User: The target is a nuclear transport factor 2 family protein from Betaproteobacteria.

Target sequence: MTLHVIGRAAAIVFLTAAVTHCSRSDPERELRSAIAAMARAIEQREPTVFLDSVADDFSKESGTFGKHEVRRLLNGVHLRNEKISINAVVSEVRIEGERAHAKVRVVARGSSGLLPERGQSWNFDSVWRRESGGWKIFNADWE

Starting minibinder: SLEEKLKELVEKARKDPSNLKELEEYAKENGLSDEEIDEFMFIVMFDIFMGDPSEGVDEFFEKIQ

Backbone model:
Amino acid sequence: MTLHVIGRAAAIVFLTAAVTHCSRSDPERELRSAIAAMARAIEQREPTVFLDSVADDFSKESGTFGKHEVRRLLNGVHLRNEKISINAVVSEVRIEGERAHAKVRVVARGSSGLLPERGQSWNFDSVWRRESGGWKIFNADWE
Amino acid sequence: SLEEKLKELVEKARKDPSNLKELEEYAKENGLSDEEIDEFMFIVMFDIFMGDPSEGVDEFFEKIQ
Repeated sequence: MTLHVIGRAAAIVFLTAAVTHCSRSDPERELRSAIAAMARAIEQREPTVFLDSVADDFSKESGTFGKHEVRRLLNGVHLRNEKISINAVVSEVRIEGERAHAKVRVVARGSSGLLPERGQSWNFDSVWRRESGGWKIFNADWE
Repeated sequence: SLEEKLKELVEKARKDPSNLKELEEYAKENGLSDEEIDEFMFIVMFDIFMGDPSEGVDEFFEKIQ
């Protein structure tokens, strides 16, 4: 009786621990991971993967630049550069329930095209919203 | 000249990006091919929103002479 009970209890504890571990989330780690995945999507020439993390109501602070313009620029960069390297350094994250703020320094390098080999950089101030599919950026400004 | 007018409209769009539509319409009406318009508008948009590209507006006009 003891061996069967111990064996079943161990399996139950293992499954419970796996489910609990998978359901436990750290919203800051998830956001940092989403940002890293977006950078990798640019490098891997996967614009749909990048744009999945951009909210449909995304706008630059001024309101004249939205998700459509992001798509146009991203596609254009891919068309005009054979290799792209993205370094994204998150310098600040603030989680506020279902919203977050992140400051990200991005350096992009290209070869044989628009982006310089020495790199071009931007400082993004971004605002994110948690949706059913994960964190999505819905507002940003940069310089 | 066409180049001078297009450069003027680029500066107008730098000050107010809503003017990008006027720039594109002018280019279409004044003899740029669809391929030239696509390249030109991308260069201008990148310059306005992301900063100067390695090939700028001046370099574009040199290539299509």

Advisor: All structures and binding effects here are computed predictions, not measurements.

User: In the first trial, is P17→D + F42→Y + F46→L + F49→L a poorer binder than the starting parent?

Advisor: No, it is predicted to be equivalent, and the parent stays. The pose shifts: D17 forms a salt bridge with target K60 and Y42 hydrogen-bonds to target N81, but binder M50 loses its backbone hydrogen bonds to target Q120 and W122. Gains and losses may cancel.

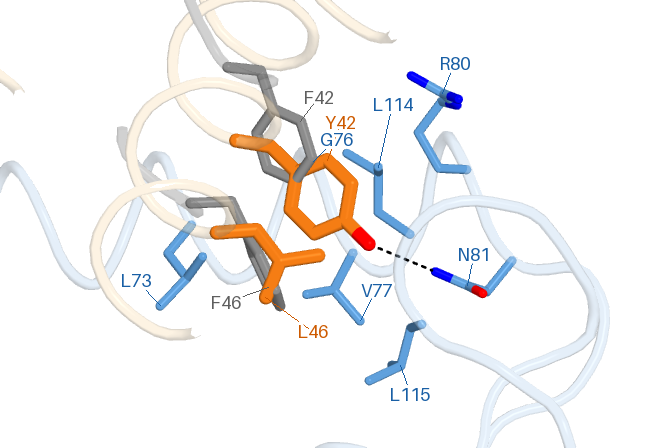
F42→Y + F46→L near target L73, N81 and L114, with old side chains gray, new ones orange and target residues blue. Each close-up shows one of several predicted models, with close polar atoms joined by dashes; the text goes by what most predictions agree on, which may be fewer bonds.

User: How would the binder fare with F49→M + K63→I?

Advisor: Likely worse than the parent. F49 rests against target F65, while K63 has no steady contact. The variant has no reliable pose, leaving the cause unclear.

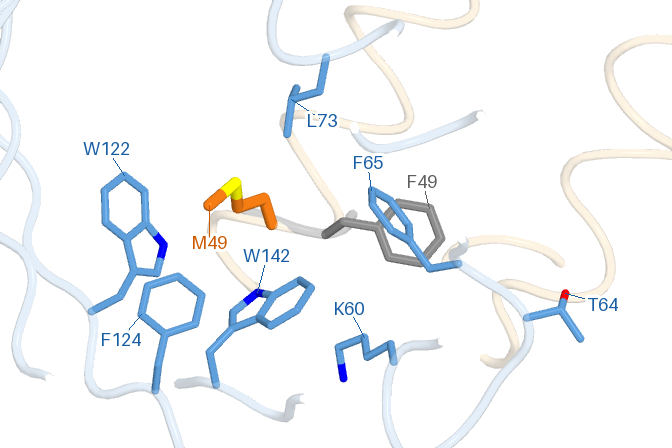
F49→M near target F65 and W142.

User: Could F42→L + F49→L tighten the hold?

Advisor: No, a far looser hold is predicted, with no dependable pose. Both helix 3 rings are gone, including F42's against target L73, G76, V77, R80 and L114. Since L49 is tolerated alongside Y42 in the first trial, a ring at 42 may matter.

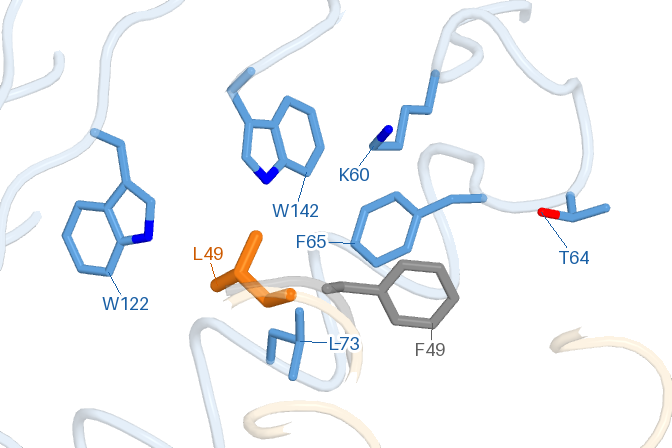
F49→L, overlaid on the parent's pose, near target F65 and W142.

User: How does F42→W + F49→Y stack up?

Advisor: Ahead in the predictions, so it becomes the parent. W42 moves along the target helix to N75 and L79 and hydrogen-bonds to R72's backbone. Y49 keeps the F65 contact and backbone bond to target W142, and also reaches K60. Either ring could be responsible.

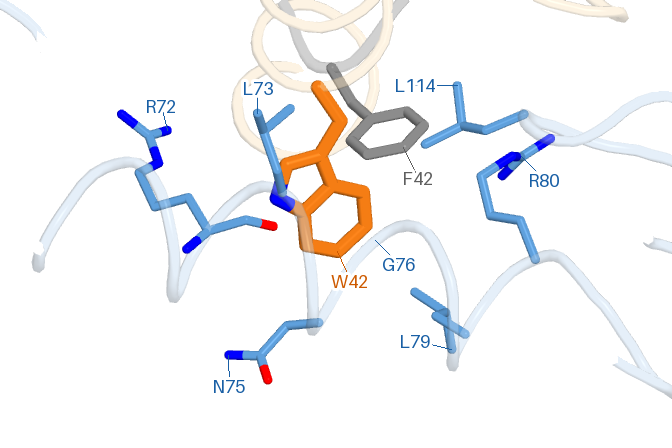
F42→W near target R72, N75, G76 and L79.

User: Should W42→Y + M45→L go into affinity maturation?

Advisor: Yes, it is predicted to boost binding and becomes the parent. Y42 returns to the patch F42 occupied, where glycine at target position 76 plausibly leaves room for a flat ring. L45, also on helix 3, keeps target E69 and L73 and adds F65, extending the nonpolar contact.

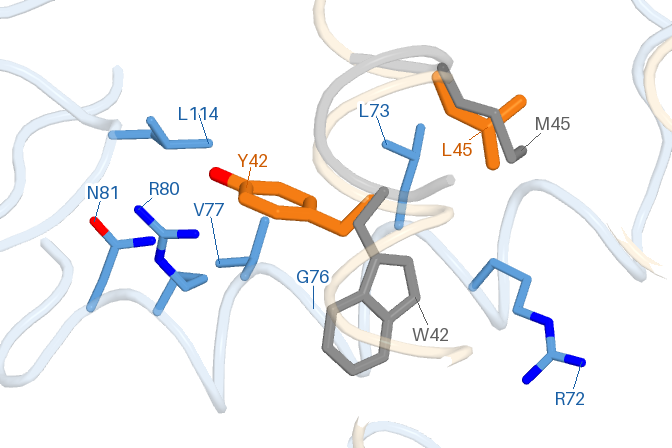
W42→Y + M45→L near target L73, G76 and V77.

User: Is E24→K + A27→L + G56→T a poorer binder?

Advisor: Yes, far poorer in the predictions, with no trustworthy pose. On helix 2, E24 hydrogen-bonds to target H68 and pairs with R72, which lysine would probably repel. The other two positions lack steady contacts, though their edits could affect folding.

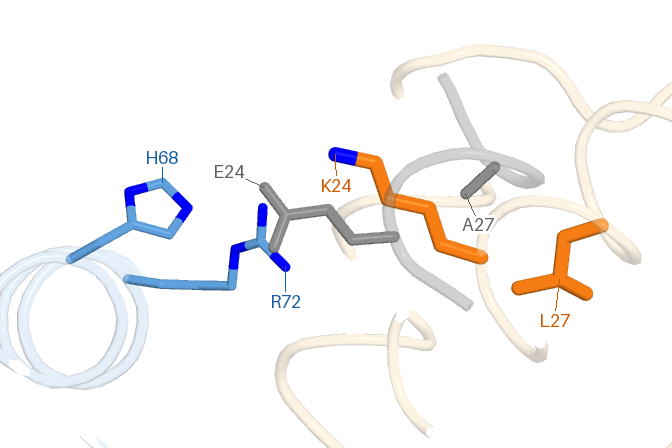
E24→K + A27→L near target H68 and R72.

User: What would E39→G + Y42→K + F46→Y + D52→Y do to binding?

Advisor: Likely make it far worse, and the pose is uncertain. The edits remove E39's salt bridge to target R80 and put a positive charge on Y42's largely nonpolar patch. Both look costly, but the four edits cannot be separated.

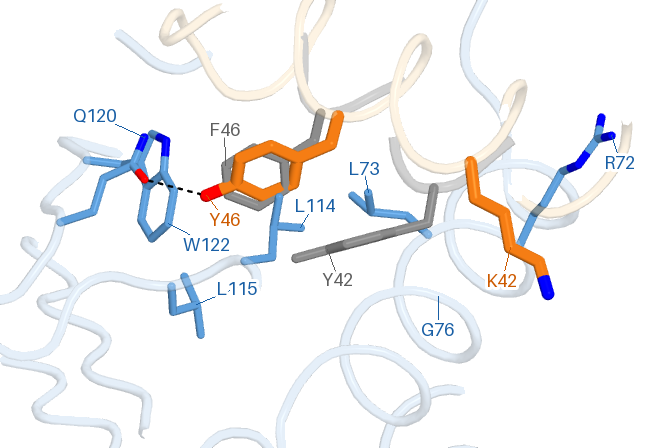
Y42→K + F46→Y near target L73, L114 and W122.

User: Could S18→A + Y42→F + F46→M strengthen the grip?

Advisor: No, a weaker grip is predicted. A18 loses a glancing contact with target T64, F42 keeps Y42's neighbours, and M46 retains L73 but loses L115, Q120 and W122. The contacts do not establish which change matters.

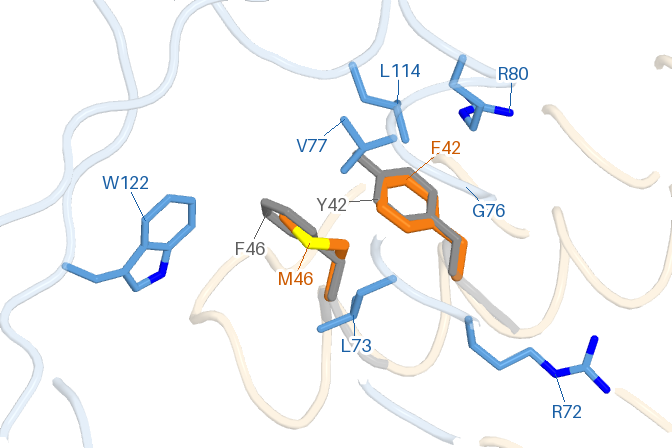
Y42→F + F46→M near target L73, V77 and W122.

User: Where does D38→A + G51→Y stand against the parent?

Advisor: Far behind, as modelled. Alanine loses D38's salt bridge to target R72 and hydrogen bond to N75, and binder E24 loses target H68. In the loop, Y51 only grazes the target, apparently offering little compensation.

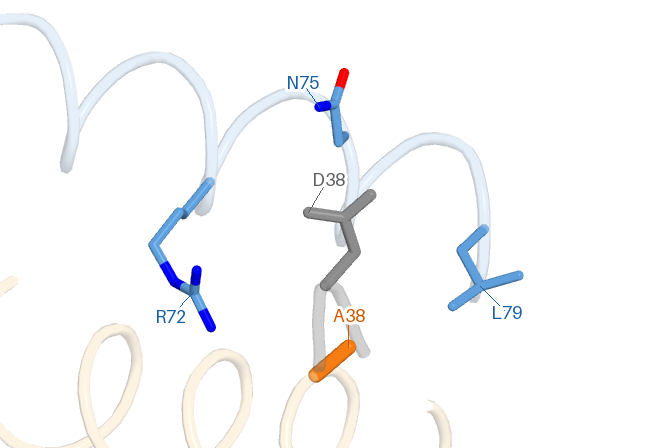
D38→A near target R72 and N75.

User: Is D34→E worth carrying forward?

Advisor: Yes, it is predicted to improve binding and becomes the parent. On helix 3, D34 only brushes target R72, whereas E34 forms a salt bridge. One extra methylene apparently brings the charge within reach, and this edit stands alone.

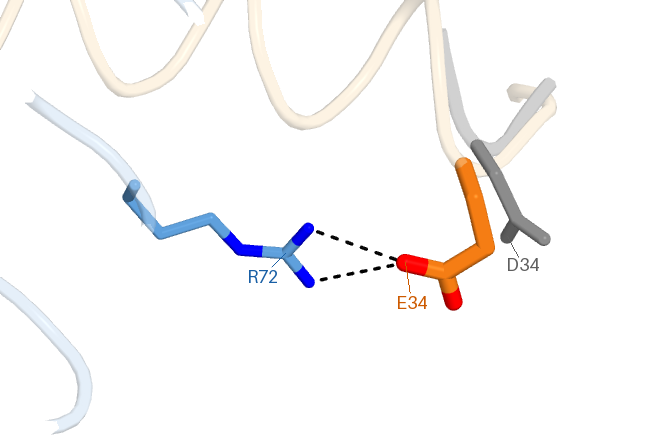
D34→E near target R72.

User: Is Y42→F + Y49→V a weaker binder?

Advisor: Yes, it is predicted to be weaker. F42 lacks the hydroxyl with which this parent's Y42 hydrogen-bonds to target N81. V49 trades target K60 and W142 for L73 and W122, the pose shifts, and binder E24 loses target H68. Either tyrosine could be missed.

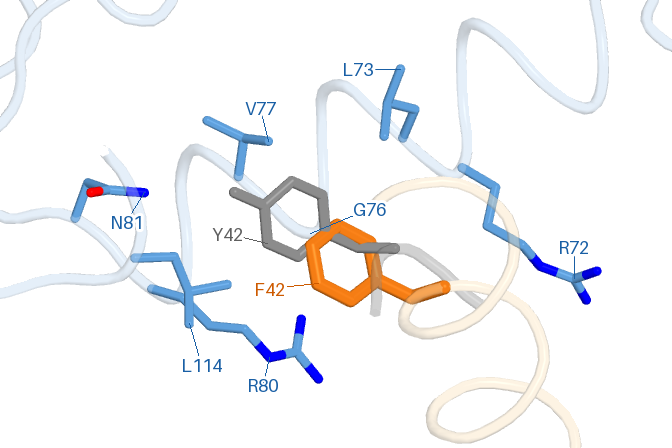
Y42→F near target V77, R80 and N81.

User: How would the binder do with M50→I + D52→Y?

Advisor: Likely far worse. Y52 gains a hydrogen bond to target Q120, but I50 loses M50's contact with W142 and its backbone bonds to Q120 and W122. Branched isoleucine may keep the loop from lying against the target strand.

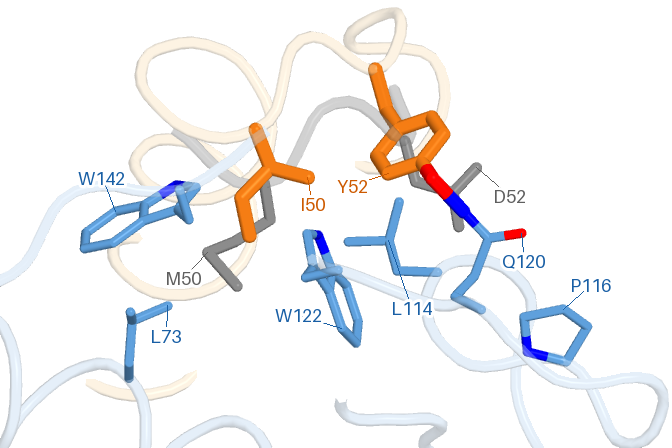
M50→I + D52→Y near target Q120, W122 and W142.

User: Could E36→Q + I37→L + E39→L + F46→S give a tighter hold?

Advisor: Yes, a tighter hold is predicted, making this the parent. Q36 has no steady contact, L37 still touches target R72, and L39 touches R80 without the salt bridge. S46 gives up target L115, Q120 and W122. The contacts do not explain the gain, but a large residue at 46 appears dispensable here.

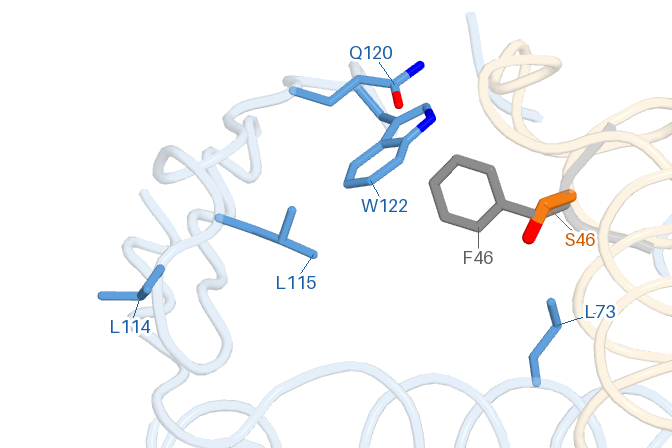
F46→S near target L73, L115 and W122.

User: How does L39→E + D52→G + G56→P compare?

Advisor: Ahead in the predictions, and it becomes the parent. E39 restores the salt bridge to target R80, which binder E59 now joins. P56, on helix 4, meets target L114, as Y42 does again. These gains may outweigh losing D52's salt bridge to target R118.

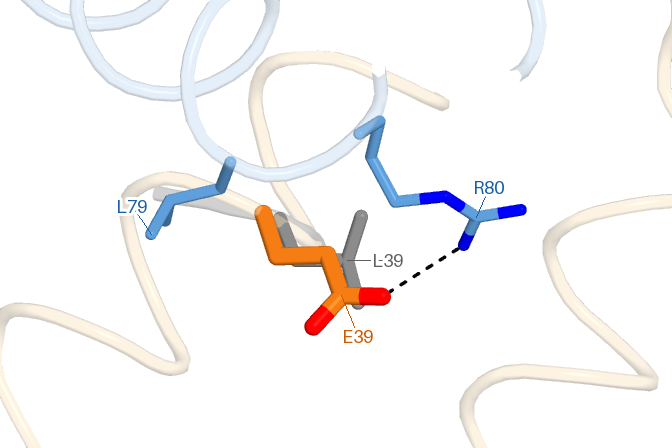
L39→E near target L79 and R80.

User: Should K28→P go into affinity maturation?

Advisor: No, it is predicted to undermine binding. It removes a positive charge near target R72, which ought to help, but proline lacks a backbone NH and may distort binder helix 2, which carries E24.

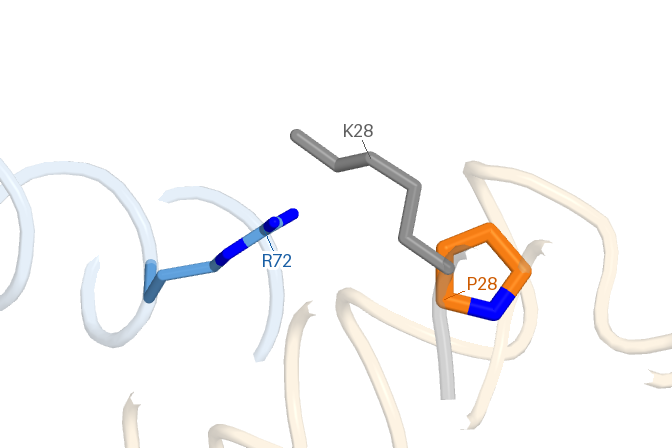
K28→P near target R72.

User: Is E39→K + M41→V + Y42→M a poorer binder?

Advisor: Yes, far poorer as computed. V41 still touches target R72, but K39 replaces the R80 salt bridge with a like charge, and M42 loses target V77, L114 and N81. Charge reversal and ring loss may both contribute.

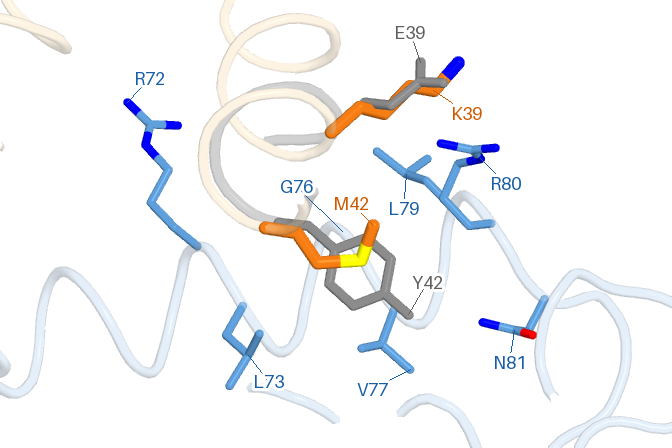
Y42→M + E39→K near target V77, R80 and N81.

User: Were the binder to carry E24→R + L37→S, how would it fare?

Advisor: Likely far worse, with no reliable pose. Both original residues contact target R72. Arginine would probably repel it, and serine offers less surface to pack against it.

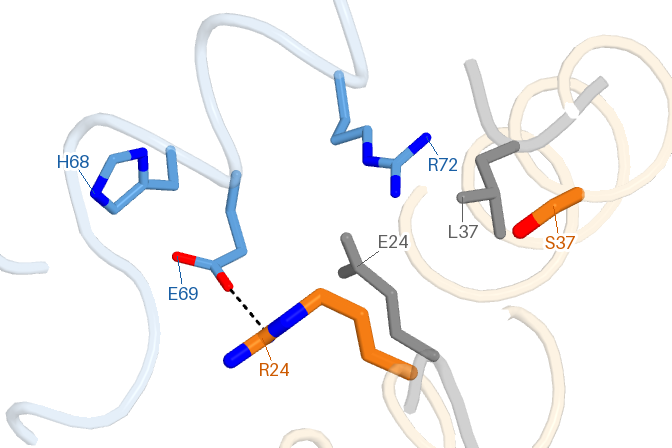
E24→R + L37→S near target H68, E69 and R72.

User: Which design is best overall?

Advisor: The parent produced by L39→E + D52→G + G56→P. It is predicted to bind far better than the start, with a confidently modelled interface.

Its sequence: SLEEKLKELVEKARKDPSNLKELEEYAKENGLSEEQLDEFMYIVLSDIYMGGPSEPVDEFFEKIQ

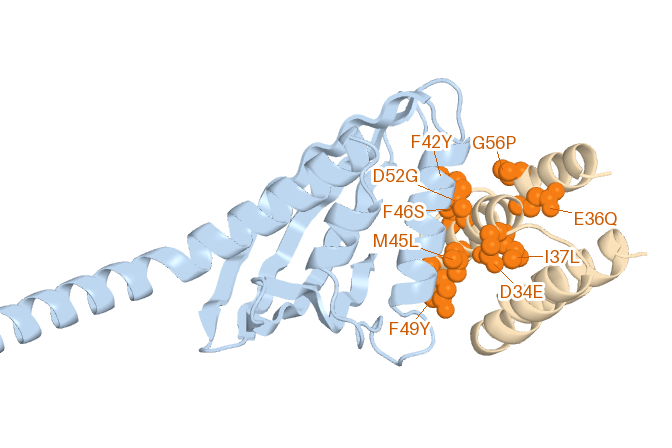
The final complex, with the target pale blue, the binder pale orange and side chains that differ from the start as orange spheres.

User: What does this target want from a binder?

Advisor: The predictions favor a nonpolar centre flanked by acids. Binder position 42 suits an aromatic ring, with tyrosine covering target L73, G76 and V77 and hydrogen-bonding to N81. L45 and Y49 meet target F65, M50 lies against W122 and W142 while its backbone bonds to the Q120 strand, and P56 touches L114. Position 46 can be small.

Around this centre, binder E24, E34 and D38 pair with target R72, and E39 and E59 with R80. Glutamate outperforms aspartate at 34.

The predictions disfavor proline at binder position 28. Less certainly, because these edits come in groups, they argue against positive charges at 24 or 39, nonaromatic residues at 42, alanine at 38 and isoleucine at 50.